Q: The target is a cupin domain-containing protein from Paenibacillus, possibly just one domain: MNFKLMDLRNHLNELKEVEKNAYYEFLKVSSMSVGLYKLNKGELDKQKPHTEDEVYFIIEGEASFQNGDTITQISKGDVLFVEAHKDHRFFNITEDLTTLVFFSPAEHANK

The starting nanobody, numbered sequentially, is: QVQLVESGGGLVQAGGSLRLSCAASGRASLILQNGWFRQAPGKEREFVAAIRWIDGSTYYADSVKGRFTISRDNAKNTVYLQMNSLKPEDTAVYYCAALRGVTLEPDKEDFYDYWGQGTQVTVSS

A model of the two together, with the target as the first chain:
């Protein structure tokens, strides 16, 4: 099963318009889930720590990223690992940020 | 929002057939996968069938395989469950479910985002 980024973007854009949801979970299995997360330039990242390990792949954008006590600058092509239960957030978003997000195990889908 | 409305339930003799419909309204373009579940009195809700819109894949519970067929009509945003060779054991409330993404574990009801109200199917001996 293959996913095309353009199709995922279109679905996420629709979710942001209709349900004000920045996250589109497009694949769920018990061992993992995958979604697309978008924050516009200047947007506040209101996410909370998750109970699952997660990986971000930065498709596009530029921002600062807090991962626990560490702050880094991130841009296209970066891979970020966040351990379960760690505080994390994107901030100082200077270019619209689109990330691919993997959770292991799957994030609880009660959204 | 997406709303799901089931129809086509009723009373039928054993060996008979019924076709259930699940019409999606609202932002139905968000749906990429549908499932059917059923709950008999005193039993847990169980998986019946699923169809993935993106590639047309279908999945069936062993208890209905060969007797039930899930299909869809893109023009009507409607999913169907054709139920043939019905047995008294098929008596249940049938629920339509929808998911904005896809899952390879279609029998996990917690993965579905939207649910209909259900339609009663009663199969008499």
């Amino acid at each position: 099963m293959n996913f095309k980024l353009m199709d995922l973007r279109n679905h996420l854009n629709e979710l942001k318009e209709v349900e004000k949801n920045a996250y589109y979970e497009f694949l769920k299995v018990s061992s993992m889930s995958v979604g697309l997360y978008k924050l516009n330039k200047g947007e506040l990242d209101k996410q909370k720590p998750h109970t699952e390990d997660e990986v971000y792949f930065i498709i596009e954008g530029e921002a600062s990223f807090q991962n626990g006590d560490t702050i880094t600058q991130i841009s296209k092509g970066d891979v970020l690992f966040v351990e379960a239960h760690k505080d994390h957030r994107f901030f100082n978003i200077t270019e619209d940020l689109t990330t691919l997000v993997f959770f292991s195990p799957a994030e609880h889908a009660n959204k | 929002q997406v709303q799901l409305v089931e129809s086509g339930g009723g009373l039928v003799q054993a060996g008979g057939s019924l076709r259930l419909s699940c019409a999606a309204s609202g932002r139905a373009s968000l749906i990429l996968q549908n499932g059917w579940f059923r709950q008999a009195p005193g039993k847990e809700r169980e998986f019946v069938a699923a169809i993935r819109w993106i590639d047309g894949s279908t999945y069936y519970a062993d208890s209905v395989k060969g007797r039930f067929t899930i299909s869809r009509d893109n023009a009507k945003n409607t999913v169907y469950l054709q139920m043939n060779s019905l047995k008294p054991e098929d008596t249940a409330v049938y629920y339509c479910a929808a998911l904005r993404g896809v899952t390879l574990e279609p029998d996990k009801e917690d993965f579905y985002d939207y649910w209909g109200q259900g339609t009663q199917v009663t199969v008499s001996s």

A: All structures and effects here come from computation, not experiment.

Q: Is predicted binding lower or higher after F111H?

A: Lower. The binder's Phe111, in CDR3, packs against target Lys28 and Val29, and its backbone hydrogen-bonds to Lys28. Histidine gives no reliable pose, perhaps because its polar ring suits that surface less.

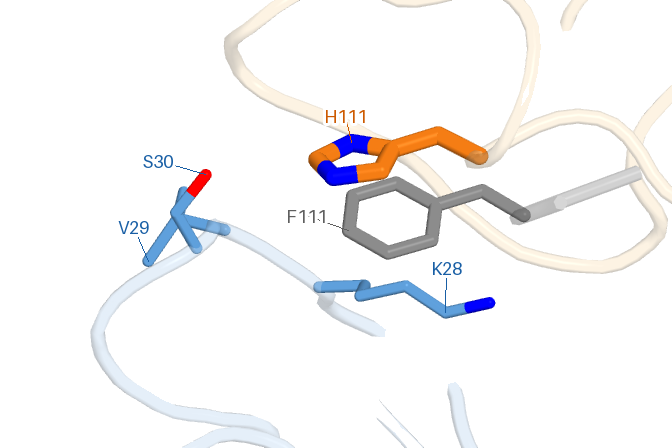
F111H beside target Lys28, Val29 and Ser30, with the old side chain gray, the new orange and target residues blue. These views use one predicted model apiece and draw its polar contacts as dashes; the text follows the consensus of the predictions, so the two can differ.

Q: Is the binder predicted to bind better with L32V and G101W?

A: No, worse. Leu32 in CDR1 rests against target His11, while Gly101 in CDR3 grazes the target's Tyr24–Phe26 strand. The new pose is uncertain. Tryptophan may crowd the strand, but this design cannot separate the changes.

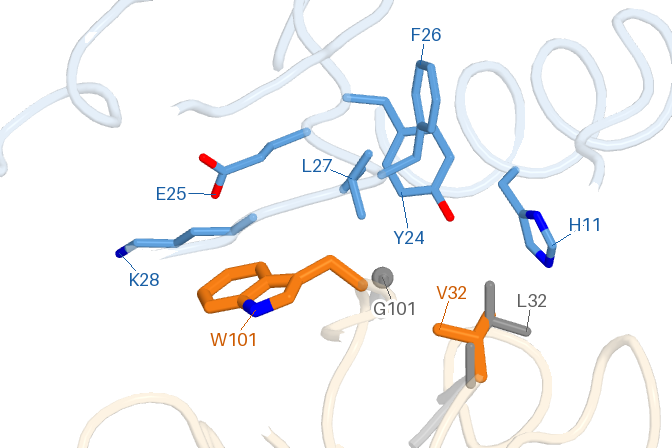
G101W and L32V with target His11 and Tyr24 through Lys28.

Q: Do I54T and F111L do anything to predicted binding?

A: Not really. Ile54 in CDR2 only brushes the target's N-terminus, and threonine makes no steady contact. Leu111 preserves phenylalanine's packing and backbone bond, suggesting that a nonpolar side chain suffices. Binder Asp113 also comes near the like-charged target Glu25. Neither change is kept.

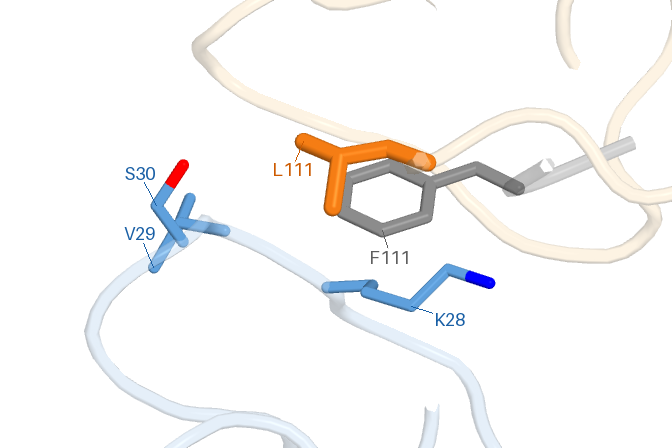
F111L with target Lys28, Val29 and Ser30.

Q: Do R27K and D113Y reduce the predicted hold on the target?

A: Yes, they reduce it. Arg27 in CDR1 packs on target Glu14 and Val18 and forms a salt bridge with Glu14; Asp113 in CDR3 forms one with target Lys28. No dependable pose emerges. Tyrosine removes a negative charge, but either change could be responsible.

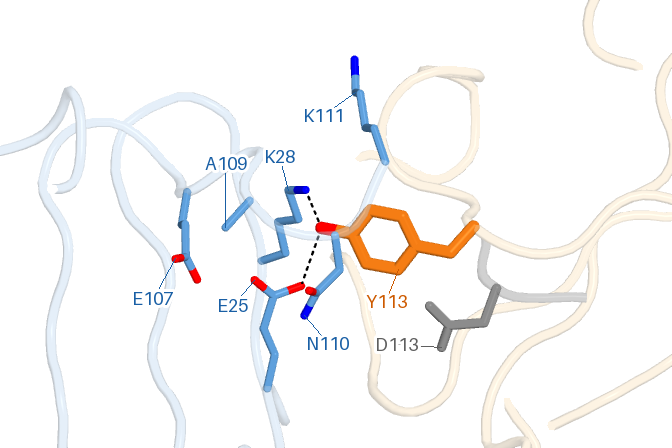
D113Y with nearby target residues, including Glu25 and Lys28.

Q: Is computed binding lower or higher after L30V?

A: Lower. Leu30 in CDR1 lies against Glu14 and Leu15 in a helical part of the target. Valine's pose is uncertain; its shorter, branched side chain may not reach as well.

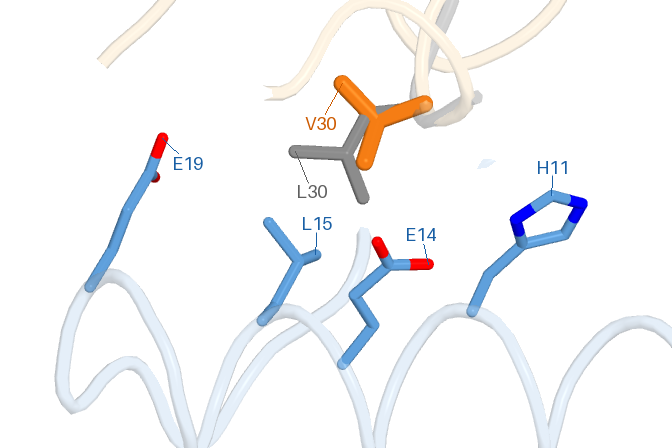
L30V laid onto the earlier pose, with target His11, Glu14, Leu15 and Glu19.

Q: Is binding expected to be better with L32V alone?

A: Yes, better. Valine only skims target His11, where leucine packed, and binder Leu104 loses its contact with target Met1. Those losses don't explain the gain, but L32V is kept in the best design so far. It also makes tryptophan the likely problem in the earlier pair.

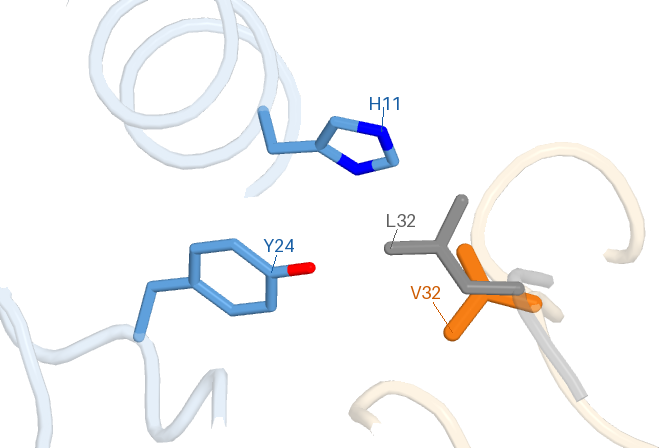
L32V with target His11 and Tyr24.

Q: Does L104V do anything to modelled binding?

A: Yes, it weakens it greatly. Leu104 in CDR3 packs against target Val29, and with valine the pose becomes unreliable. This nonpolar contact probably needs leucine's reach.

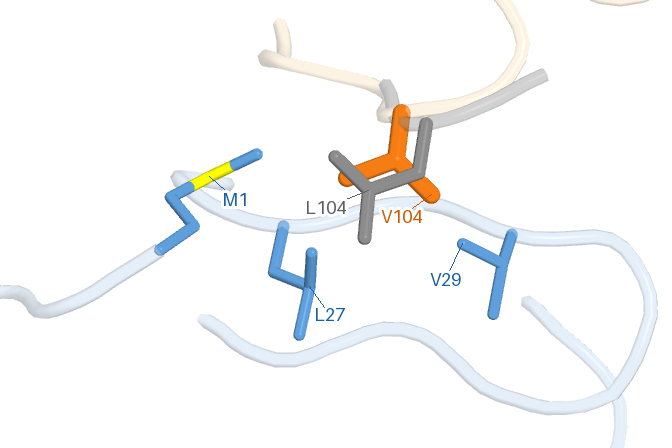
L104V with target Met1, Leu27 and Val29.

Q: Does E105T loosen the predicted hold?

A: Yes, sharply. Glu105 in CDR3 packs on target Val29 and Ser30 and hydrogen-bonds to both the side chain and backbone of Ser30. Threonine yields no trustworthy pose and may be too short to make those bonds.

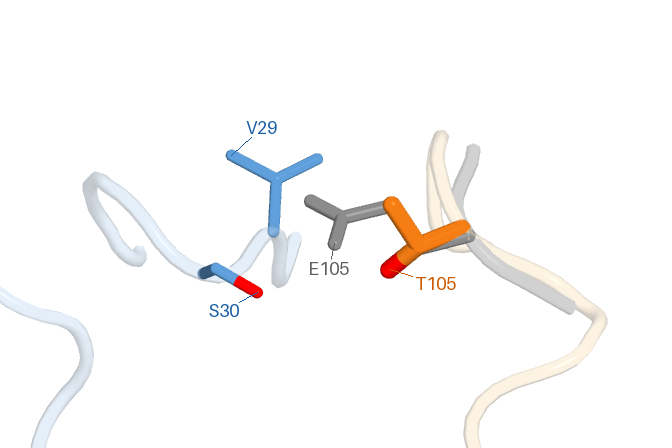
E105T laid onto the earlier pose, with target Val29 and Ser30.

Q: Is predicted binding lower or higher after R27S and R100K?

A: Higher. Arg27, by now just packing on target Val18, gives way to a serine that touches and hydrogen-bonds to target Glu19. In CDR3, Lys100 retains arginine's salt bridge to Glu19 and backbone bond with target Tyr24. The new hydrogen bond may help, though neither change can take sole credit. Both carry forward.

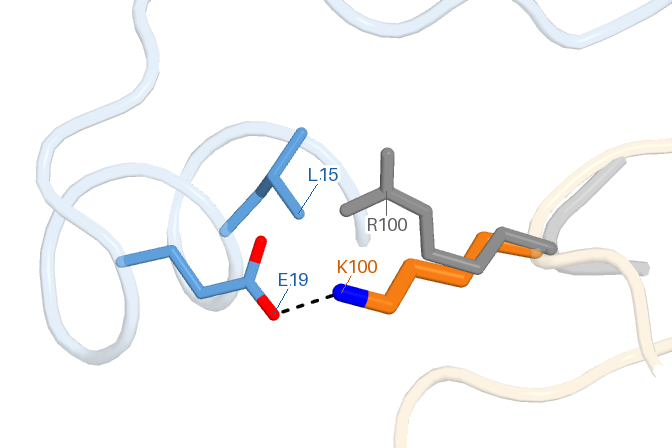
R100K with target Leu15 and Glu19.

Q: Is the binder predicted to bind better with L30A?

A: No, far worse. In the best design so far, Leu30 packs against target His11, Glu14, Leu15 and Glu19, with a backbone hydrogen bond to His11. Alanine merely grazes His11 and Glu14. Binder Lys100 now touches Leu15, apparently without making up for the missing bulk.

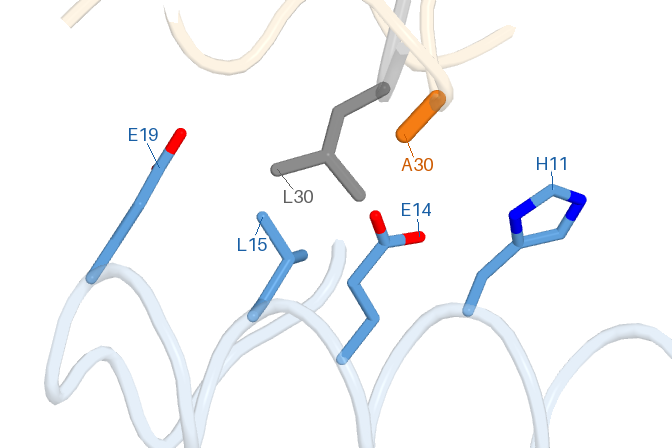
L30A with target His11, Glu14, Leu15 and Glu19.

Q: Does G101L do anything to computed binding?

A: Yes, it weakens it greatly. Glycine sits lightly against the target's Tyr24–Phe26 strand, and leucine gives no convincing pose. Neighbouring binder Val102 pairs its backbone with target Phe26 and Lys28, so a bulky side chain may disturb that close approach.

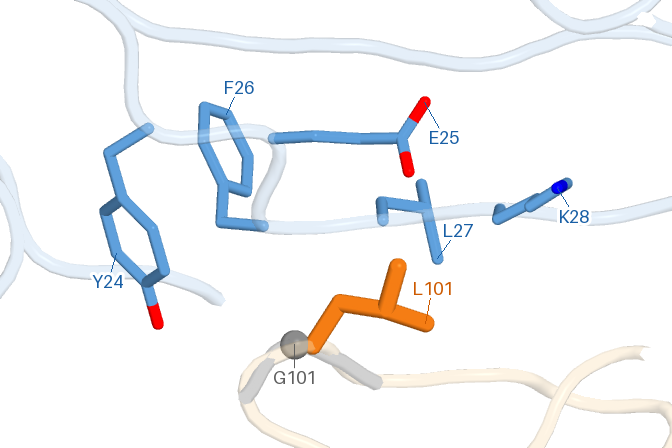
G101L with target Tyr24 through Lys28.

Q: Does S29N reduce the expected hold?

A: No, it is essentially unaffected. Serine and asparagine at this CDR1 position both hydrogen-bond to target Glu14, so either small polar group seems adequate. Ser29 stays.

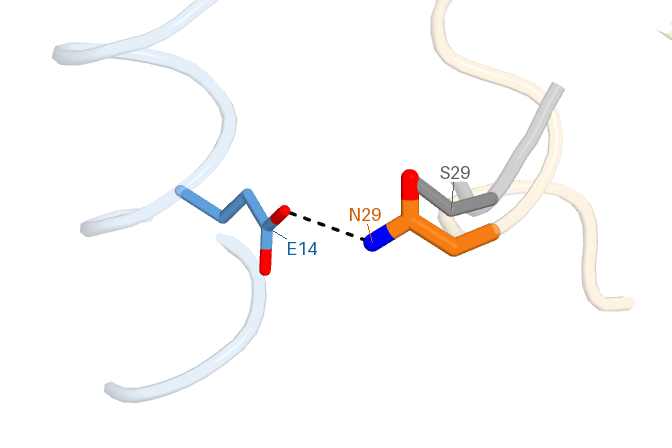
S29N with target Glu14.

Q: Is modelled binding lower or higher after G101Q and L104F?

A: Lower. Gln101 adds packing on target Phe26, and Phe104 touches target Met1, Leu27 and Val29, just as Leu104 does in the best design so far. The contacts don't explain the drop. It fits the other setbacks from replacing Gly101, but phenylalanine could contribute.

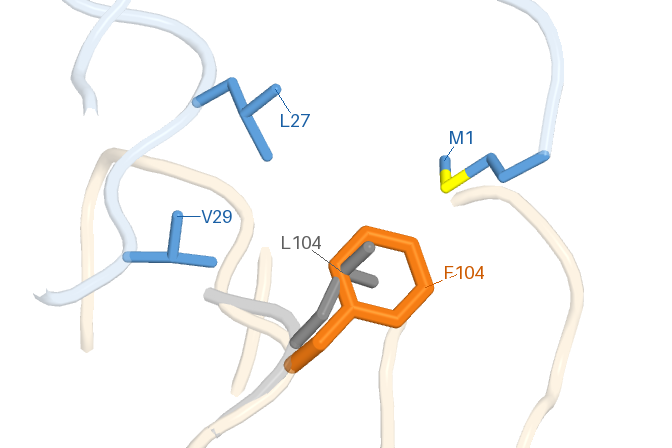
L104F with target Met1, Leu27 and Val29.

Q: Is binding predicted to be better with L30S?

A: No, much worse. Serine hydrogen-bonds to target Glu14, and the backbone of binder Gln1 bonds to target Glu19. However, leucine's packing and its backbone bond to His11 disappear, and the new polar contacts seem a poor substitute.

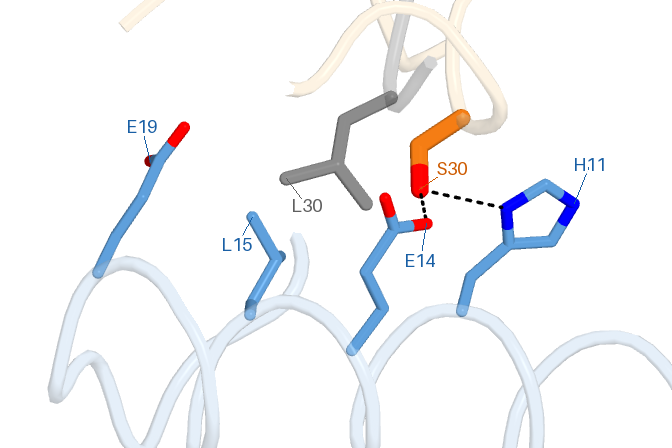
L30S with target His11, Glu14, Leu15 and Glu19.

Q: Does L30N do anything to predicted binding?

A: Yes, it weakens it greatly. Asparagine still packs on target His11 but loses the backbone bond and the contacts with Glu14, Leu15 and Glu19. It is near leucine's size, so nonpolar character probably matters too.

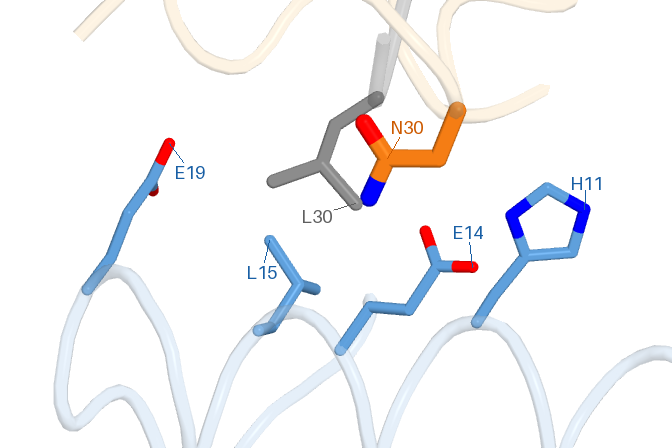
L30N with target His11, Glu14, Leu15 and Glu19.

Q: Does R52I reduce the computed hold?

A: No, the hold becomes firmer. Both residues at this CDR2 position pack against target Met1, and nonpolar isoleucine may suit methionine better than charged arginine does. Binder Asp55 replaces Ile54 against Met1, while Leu104 loses contact with target Val29. R52I joins the best design so far.

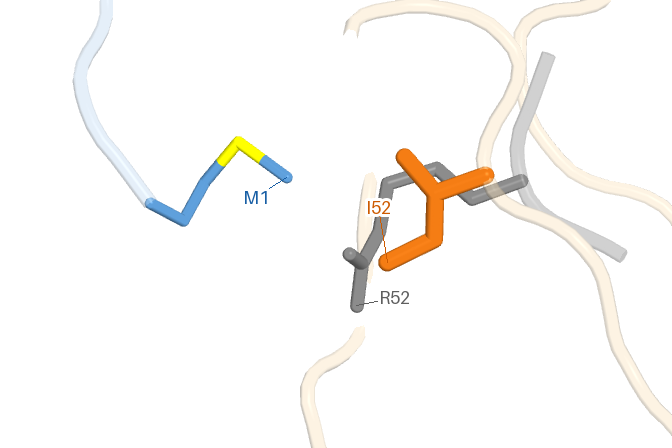
R52I with target Met1.

Q: With Ile52 in place, is predicted binding lower or higher after L30S?

A: Lower. Serine only brushes target His11 and Glu14, giving up leucine's packing there and on Leu15, along with the backbone bond. Elsewhere, binder Lys108 hydrogen-bonds to target Ser30, and Ile54 replaces Leu104 against Met1. Again, nothing seems to compensate for leucine.

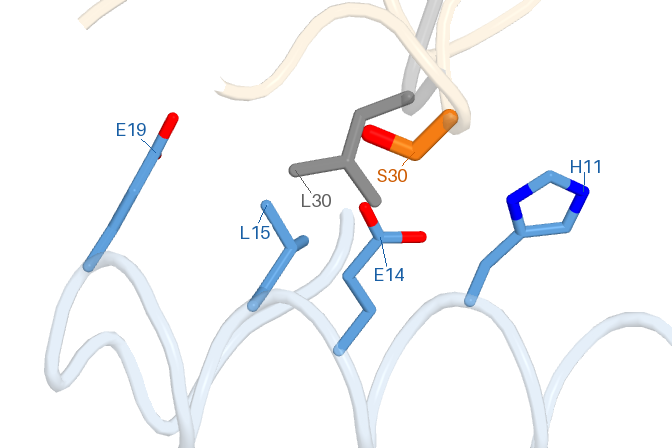
L30S in the Ile52 design, with target His11, Glu14, Leu15 and Glu19.

Q: Is binding expected to be better with S27R and V32L?

A: No, far worse. These restore starting residues: Arg27 trades serine's bond to target Glu19 for packing on Glu14 and Val18 and a salt bridge with Glu14, and Leu32 packs on His11 again. But binder Leu30 loses its packing and backbone bond with His11, and Ile54 replaces Leu104 against Met1. The larger residues may unseat Leu30, though their shares are unclear.

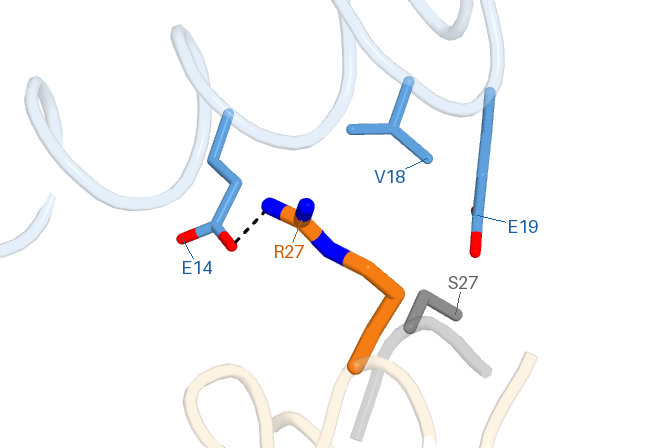
S27R with target Glu14, Val18 and Glu19.

Q: Does E105H do anything to modelled binding?

A: Yes, it weakens it greatly. Histidine keeps the packing on target Val29 and Ser30 and the bond to Ser30's backbone, but loses the bond to its side chain. Binder Leu104 regains Val29 and Phe111 regains its backbone bond to target Lys28, seemingly to little effect. As with threonine, losing glutamate's long, hydrogen-bond-accepting side chain may be the cost.

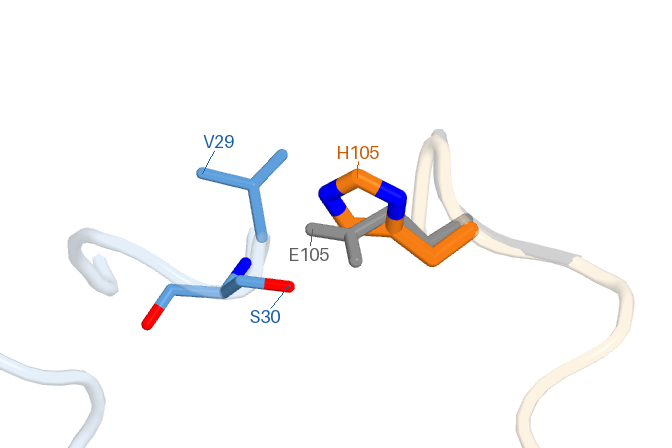
E105H with target Val29 and Ser30.

Q: Which design is best overall?

A: The one carrying R27S, L32V, R52I and R100K. It has a confidently modelled interface and is predicted to bind far better than the start. Its sequence is: QVQLVESGGGLVQAGGSLRLSCAASGSASLIVQNGWFRQAPGKEREFVAAIIWIDGSTYYADSVKGRFTISRDNAKNTVYLQMNSLKPEDTAVYYCAALKGVTLEPDKEDFYDYWGQGTQVTVSS

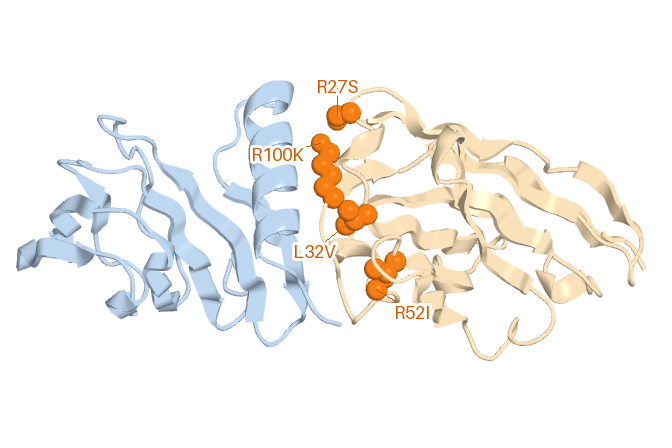
The final complex, with the target pale blue, the binder pale orange and side chains that differ from the start as orange spheres.

Q: What does this target want from a binder?

A: Along the target's strand, the predictions favor a close-fitting CDR3: glycine at 101, Val102 pairing backbones with Phe26 and Lys28, and Thr103 bonding to Lys28's backbone. They favor leucine at 104 against Met1 and Leu27, glutamate at 105 bonding to Ser30, and phenylalanine or apparently leucine at 111 against Lys28 and Val29.

On the helical side, they favor Leu30 against target His11, Glu14 and Leu15, with the smaller valine at 32. Serine or asparagine at 29 bonds to Glu14, while Ser27 and positively charged Lys100 together engage Glu19. In CDR2, nonpolar Ile52 suits target Met1.

They disfavor shorter or polar residues at 30, bulk at 101, valine at 104, threonine or histidine at 105, histidine at 111, and restoring Arg27 and Leu32 together.